A binder for this site on the DUF3006 domain-containing protein from Proteocatella has to cover hydrophobic side chains that lie among charged ones. The site combines acidic loops, strands with both polar and nonpolar residues, and a helix that runs from basic to hydrophobic, so burying the greasy parts risks leaving nearby charges without partners. All structures and binding effects described here are computed, and none has been measured.

Target sequence, possibly one domain of the full protein: MIKAVIDRFEGEYAVAEISCSEEIFFIDILNENFESLPCEGDVIAIESVNGALLSCKDGYLTDSAHELLGLLCRPVICVIQLCPEETGKRKERIDALASELFED

Starting minibinder, 89 residues: QSELERRIHLQMMMIFIERVSYFRQQSKDPRVRAVLFSAHQRAIELLARYRHGSPEQQRVVREQMKGVMREVVARVFPGKTLRLIELLN

Predicted structure:
């Protein structure tokens, strides 16, 4: 599976940020591909597109994973799950670093 | 060693990017959201250039990223300093 964070909504699309090892990029996900529409900041797990399982190899996306993710802007058969525990962990990680990032 | 420095620089840029993303998503002020959106997009572009760049290109990217960080602090968090900037030297 590939985890992503919902960055924003633009028209019929959720714009999702994928962070895989040292790469960060965006994909557009057609809103109707979600069983339940997420909110900005939600973590999602993209498990499959058109029956093909998605994964990172050694922390990097394969060329086939990039191609499959590119299909999500159209109506497709996919499995995408909301990850409320991961959404909470993201908040905790950021809150834990707050005092170390800024000074008066 | 050069590889250790590269790892540190990448981690600091990724921490900054995640922070900007989070603060934008939490802000209700359209002006703050716009500043953070622009910084987020620019920082991601800079991260990609760093990853694929020569040592000279990486030096240029670090200076440009520090510029983005300073602008965010000045416009969004006035009176604060950002310790991450020093880790990009």
């Amino acid at each position: 599976m590939i985890k992503a964070v919902i960055d924003r909504f633009e028209g019929e699309y959720a714009v999702a940020e994928i962070s895989c090892s040292e790469e960060i990029f965006f994909i557009d996900i057609l809103n109707e591909n979600f069983e339940s529409l997420p909110c900005e900041g939600d973590v999602i797990a993209i498990e499959s597109v058109n029956g093909a399982l998605l994964s990172c190899k050694d922390g990097y996306l394969t060329d086939s994973a990039h191609e499959l993710l590119g299909l999500l802007c159209r109506p497709v058969i996919c499995v995408i799950q909301l990850c409320p525990e991961e959404t909470g962990k993201r908040k905790e990680r950021i809150d834990a670093l707050a005092s170390e990032l800024f000074e008066d | 060693q050069s590889e250790l420095e590269r790892r540190i620089h990448l981690q600091m840029m990724m921490i900054f990017i995640e922070r900007v993303s989070y603060f934008r998503q939490q802000s209700k002020d359209p002006r703050v959201r716009a500043v953070l959106f622009s910084a987020h997009q620019r920082a991601i572009e800079l991260l990609a250039r760093y990853r694929h760049g020569s040592p000279e290109q990486q030096r240029v990217v670090r200076e440009q990223m520090k510029g983005v960080m300073r602008e965010v602090v000045a416009r969004v968090f006035p009176g604060k300093t950002l310790r991450l900037i020093e880790l990009l030297n």

Binder helix 1 reaches from target E22 and I24 to target D7 and the helix carrying R90, I94 and L97. Binder helix 2 meets target R8, F26 and E40, while a loop and the start of helix 4 lie along the target's tail at L101 to E103. Each step mutates the working design, meaning the best binder so far.

## Step 1: Y22N

Y22N is predicted to bind much more weakly. In binder helix 1, Y22 rests against target R90, K91 and I94, whereas the asparagine variant cannot be placed reliably on the target. Arginine and lysine have long hydrocarbon stems, and a short polar amide probably cannot cover these and the isoleucine as a ring does. Y22 stays.

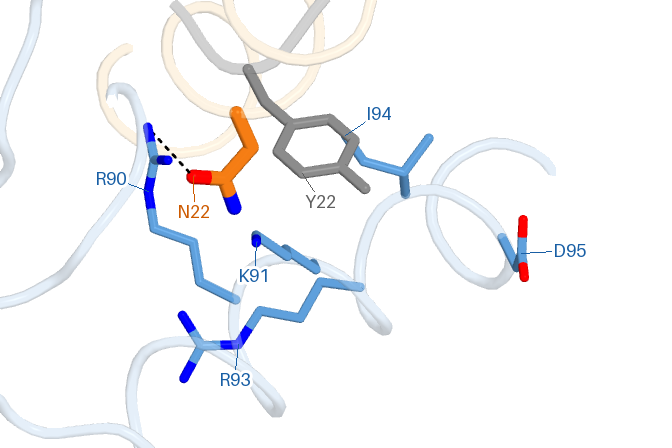
Y22N beside target R90, K91 and I94, with the old side chain in gray, the new one in orange and target residues in blue. Here and below, any dashes link polar atoms that lie close in one sampled model; only those that persist from model to model count as bonds in the text.

## Step 2: V61I+K80R

V61I+K80R leaves predicted binding about the same. Position 61 in helix 3 has no lasting target contact with either side chain. In the binder loop, R80 keeps the lysine's contact with target F102 and adds a salt bridge to target D104, while binder R24 gains one to target E40. The extra ion pairs bring no evident benefit, perhaps because water competes for them, and neither mutation is kept.

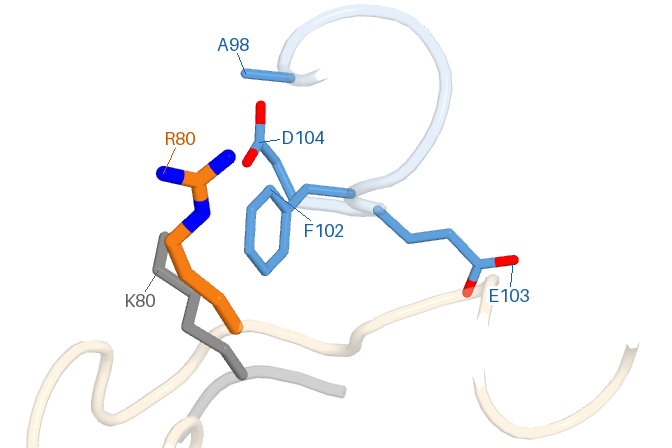
K80R with target F102, E103 and D104.

## Step 3: R24M

The calculation strongly disfavors R24M. From helix 1, R24 holds target D7 by both a salt bridge and a hydrogen bond to its backbone. With methionine, no dependable binding arrangement emerges. Methionine is long and flexible but has neither the charge nor the hydrogen bond donors, which suggests that the polar tip is what counts here. The working design keeps R24.

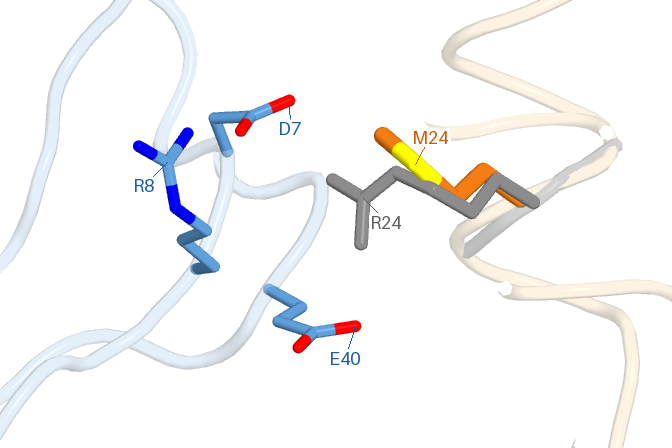
R24M, laid onto the earlier design's pose, near target D7, R8 and E40.

## Step 4: R19L+V73T+K80R

R19L+V73T+K80R is expected to be a much stronger binder. In helix 1, R19 lies against target L97 and hydrogen bonds to its backbone. L19 instead sits against target A98, and binder F23 joins it there. Position 73 in helix 3 only grazes target F102, before and after. R80 retains the contact with target F102, extends to E103 and forms a salt bridge with D104.

Leucine plausibly suits this nonpolar stretch of target helix better than a charged group does. K80R brought no predicted gain in step 2, which fits that reading, but no variant isolates R19L. All three mutations enter the working design.

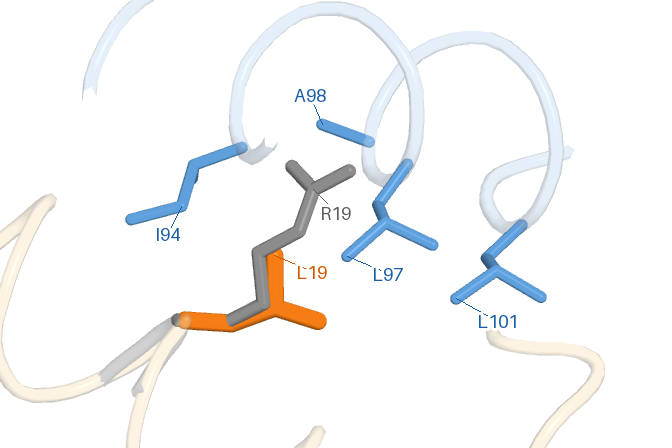
R19L facing target I94, L97, A98 and L101.

## Step 5: L19Q+R24E+F77Y

L19Q+R24E+F77Y gives a large predicted loss. Binder positions 19 and 23 both lose target A98, leaving Q19 just brushing target L101 and F102. E24 finds a salt bridge with target R8, but puts a negative charge beside target D7, the arginine's former partner. In the binder loop, Y77 meets target F102 as phenylalanine does. Repulsion and lost nonpolar contact are both likely costs, though their shares cannot be separated. The set is dropped.

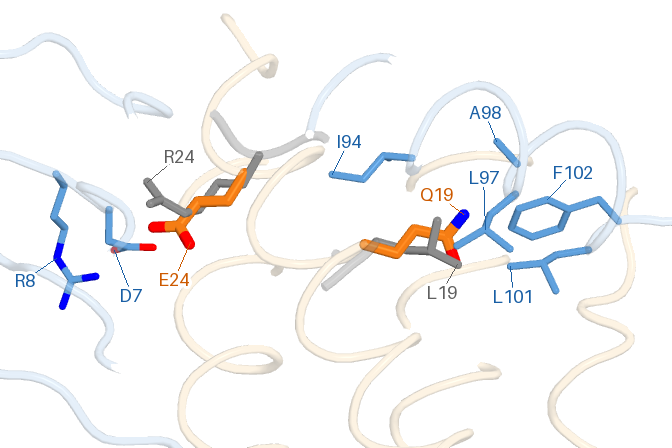
R24E and L19Q with target D7, R8, A98, L101 and F102.

## Step 6: E18W+Q25Y+R33Y

E18W+Q25Y+R33Y is predicted to destabilize the complex. In helix 1, E18 pairs with target R93 and rests on I94, whereas W18 makes only glancing contacts. Y25 trades a hydrogen bond to target R90 for one to D7 and spreads over target V5, E40 and G41. In helix 2, Y33 reduces a salt bridge with target E40 to a hydrogen bond. The added aromatic surface apparently fails to repay the lost charge pairing, and the working design is unchanged.

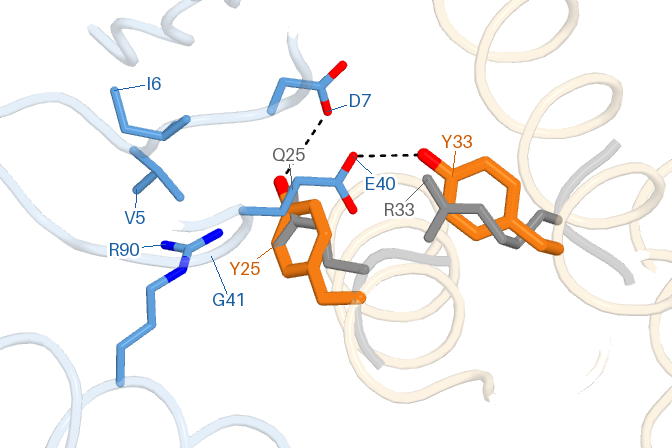
Q25Y and R33Y near target V5, D7, E40, G41 and R90.

## Step 7: M12A

M12A makes no appreciable difference to predicted binding. Although it belongs to helix 1, position 12 has no persistent contact with the target as methionine or alanine. The long side chain seems dispensable, but with nothing gained, M12 remains.

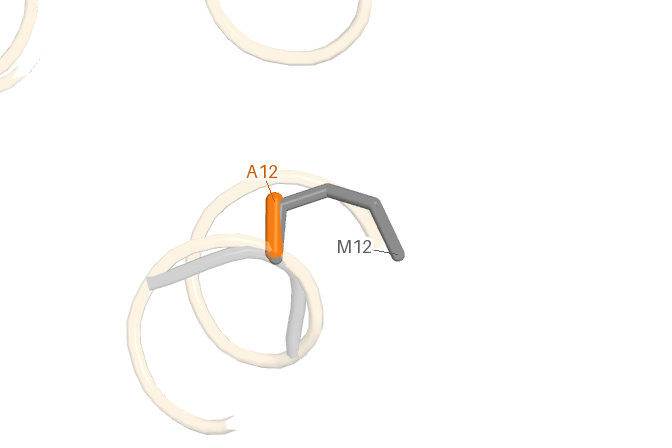
M12A, with no target residue close enough to draw.

## Step 8: Q25Y+F77V+L82V

Q25Y+F77V+L82V is expected to bind about as well as the working design. Y25 again leaves target R90 for D7, E40 and G41. Both loop valines still reach target F102, though position 82 loses target L101. Elsewhere, gains include a salt bridge from binder E18 to target R90, and losses include binder M14's contact with target I24.

These changes may offset each other, and none is carried forward. Since Y25 is tolerated in this company, E18W or R33Y becomes the likelier source of the predicted loss in step 6.

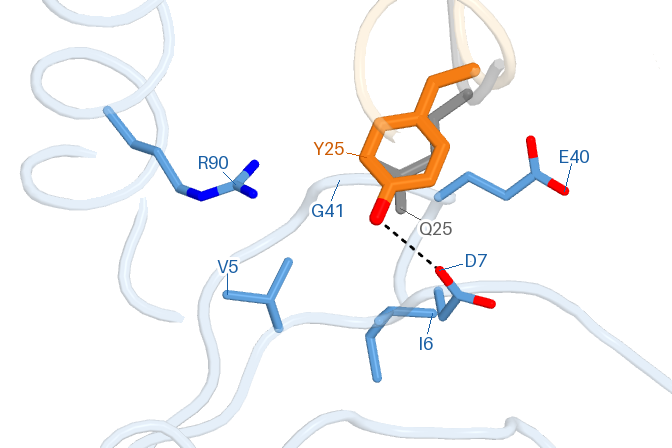
Q25Y among target D7, E40, G41 and R90.

## Step 9: K28D+P30R+S38D

The calculation is indifferent to K28D+P30R+S38D. Position 28 is in the loop after helix 1, and positions 30 and 38 are in helix 2. None engages the target steadily before or after, which probably explains why such substantial changes of charge matter so little. They are not adopted.

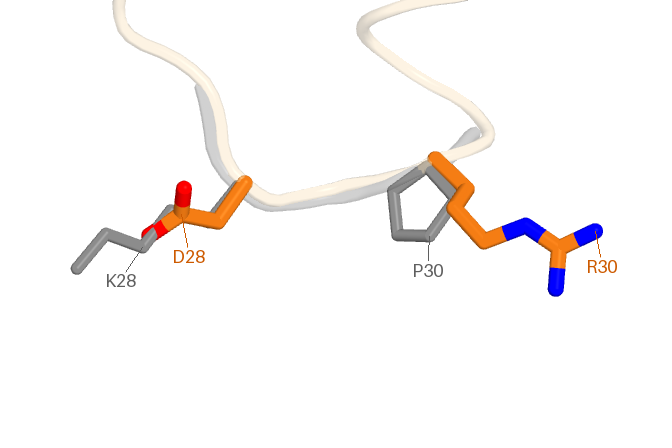
K28D and P30R, with no target residue near enough to show.

## Step 10: P30R

P30R alone also leaves predicted affinity essentially unchanged. Neither proline nor arginine holds a target contact from this spot at the start of helix 2. This makes it less likely that step 9 hid a useful arginine behind harmful aspartates. P30 stays.

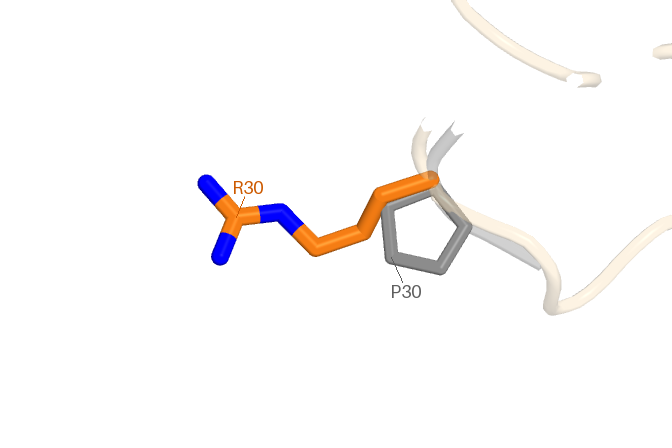
P30R, without any target residue in drawing range.

## Step 11: R6Y+L47M

R6Y+L47M brings neither a predicted gain nor a loss. Early in helix 1, Y6 gives up the arginine's salt bridge to target E22 and only skims that residue. In helix 2, M47 lies against target I24 as leucine does, while binder R51 loses its packing against target E23. The ion pair at position 6 thus looks expendable, at least in this combination. The working design stands.

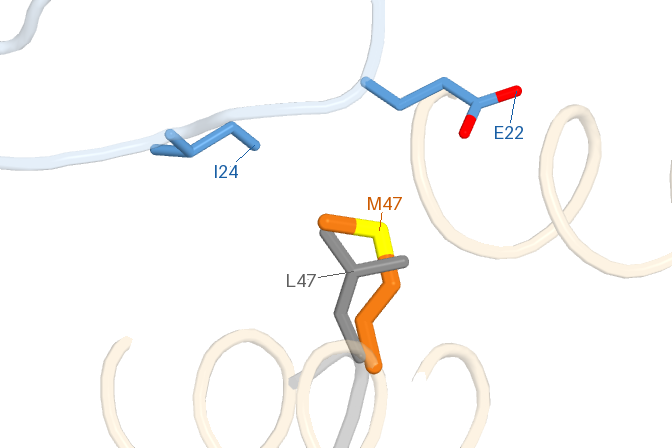
L47M next to target E22 and I24.

## Step 12: R6S+E18F+R24W

R6S+E18F+R24W is expected to be a far weaker binder. These helix 1 mutations remove the partners of target E22, R93 and D7, respectively, and the modelled complex is too uncertain to assign new contacts. Steps 3 and 11 suggest that losing R24 matters more than losing R6. E18F may contribute, but its effect is not isolated. All three are discarded.

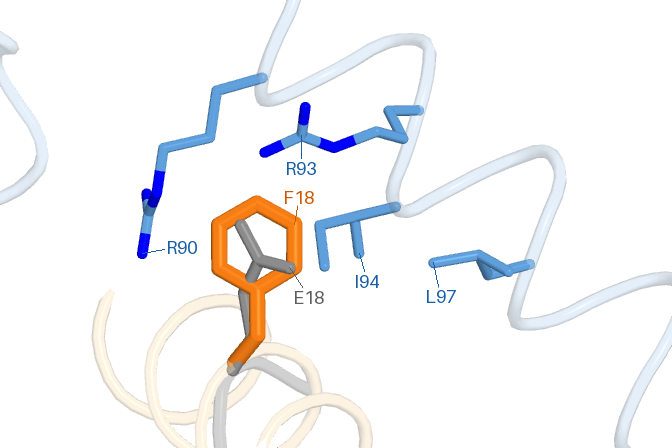
E18F with target R90, R93, I94 and L97.

## Step 13: Q25D+R51H+R83K

Q25D+R51H+R83K is predicted to destabilize the complex severely. D25 loses the hydrogen bond to target R90 and places its carboxylate near target E40. In helix 2, H51 still touches target E23 but lacks the arginine's salt bridge to it and hydrogen bond to the target E22 backbone. In helix 4, K83 preserves the backbone hydrogen bond to target L101 and the salt bridge to E103.

The likeliest reading is that adding an acid and removing a base both suit these acidic target loops poorly. The set is not kept.

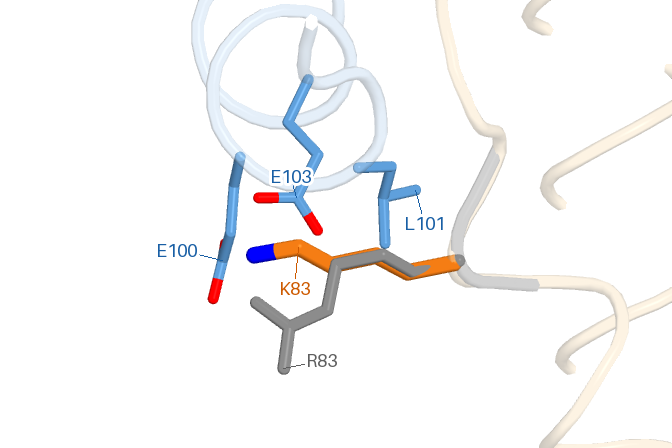
R83K beside target E100, L101 and E103.

## Step 14: S21A+E45A

S21A+E45A is predicted to bind more tightly. S21 in helix 1, hydrogen bonded to target R90 in the starting design, by now only brushes target D7, E17 and R90, and A21 just grazes D7. Position 45 in helix 2 has no regular target contact either way. Binder R24 gains packing against target D7, although other contacts lapse, including the salt bridge from binder R51 to target E23.

Alanine favors helices, and shedding a poorly paired hydroxyl or a negative charge could help against this acidic target. The contacts do not settle the cause. Both mutations join the working design.

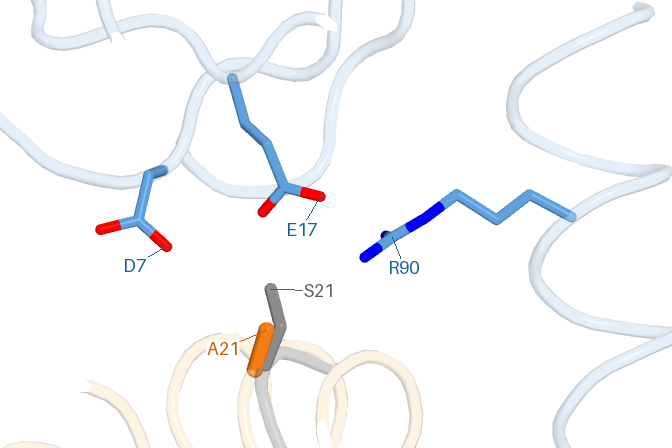
S21A near target D7, E17 and R90.

## Step 15: Y22K+F77L

Y22K+F77L is heavily disfavored by the calculation. K22 keeps contact with target I94 and forms a salt bridge to D95, but loses the tyrosine's contact with target K91. L77 still meets target F102, while binder F23 shifts from target A98 to F102. Taken with step 1, and with valine being tolerated at 77 in step 8, this points to the lost ring at 22 as the probable cost. Neither mutation is retained.

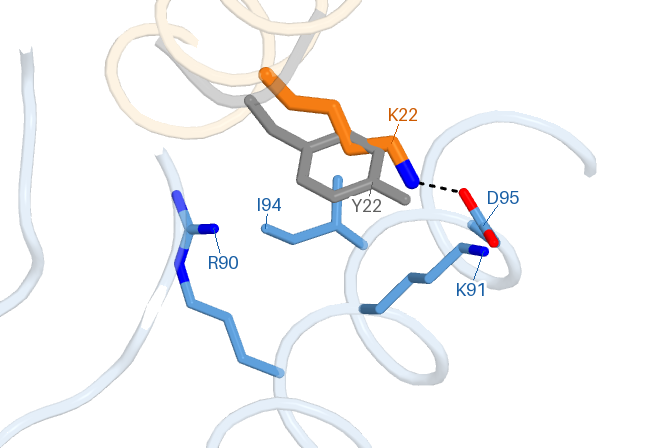
Y22K with target R90, K91, I94 and D95.

## Step 16: L47A

L47A yields a predicted gain. In the working design, L47 only skims target I24, and A47 has no sustained target contact. Along helix 2, binder I44 now settles against target I24 and binder H52 hydrogen bonds to target E23, while binder M14 and H40 lose contact with target E22 and F26, respectively. A small side chain may let the helix seat better, which would fit methionine offering no benefit in step 11. L47A is kept.

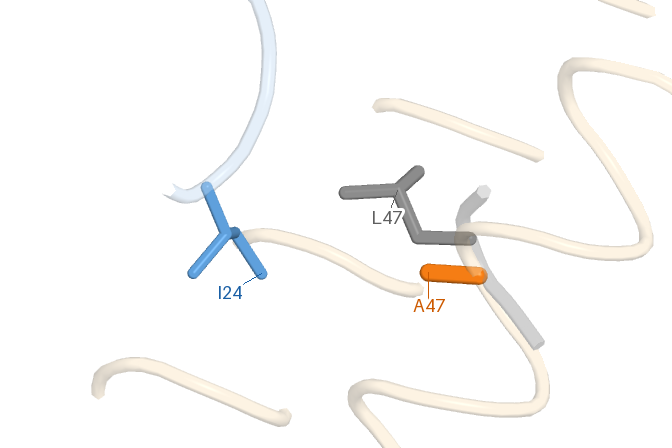
L47A beside target I24.

## What the target wants from a binder

The best design carries R19L+S21A+E45A+L47A+V73T+K80R. It is predicted to bind much more tightly than the starting design, and its interface is modelled with confidence.

Final sequence: QSELERRIHLQMMMIFIELVAYFRQQSKDPRVRAVLFSAHQRAIALAARYRHGSPEQQRVVREQMKGVMREVTARVFPGRTLRLIELLN

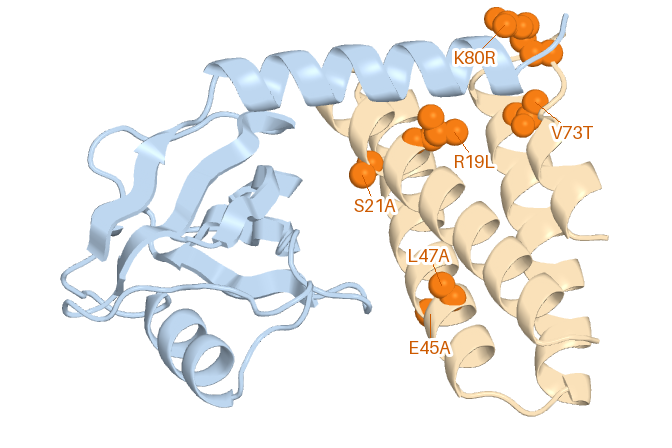
The final complex, with the target in pale blue, the binder in pale orange and side chains that differ from the start as orange spheres.

The predictions most clearly favor two residues of binder helix 1: aromatic Y22 against target K91 and I94, and positively charged R24 at target D7 and E40. Every variant replacing either shows a large predicted loss. Around them, the favored pattern is nonpolar where the target is nonpolar, with binder L19 and F23 on target A98, and binder M14, I17 and I44 on target I24. Alanine is favored at binder position 47, and jointly at 21 and 45.

Evidence from combined mutations, which is less direct, supports an acid at binder position 18 for target R93, a neutral hydrogen bonding residue at 25, and arginines at 33 and 51 facing the target's acidic loops. In the model, the target's tail is held by backbone hydrogen bonds from binder T81 and R83, hydrophobic side chains at 77, 82 and 84, and positive charges at 80 and 83.

The calculations disfavor variants that put acids beside target D7 or E40, or that trade several charge pairs for bulky aromatics. They show little response to most changes away from the interface, and an added salt bridge is by itself no assurance of a predicted gain.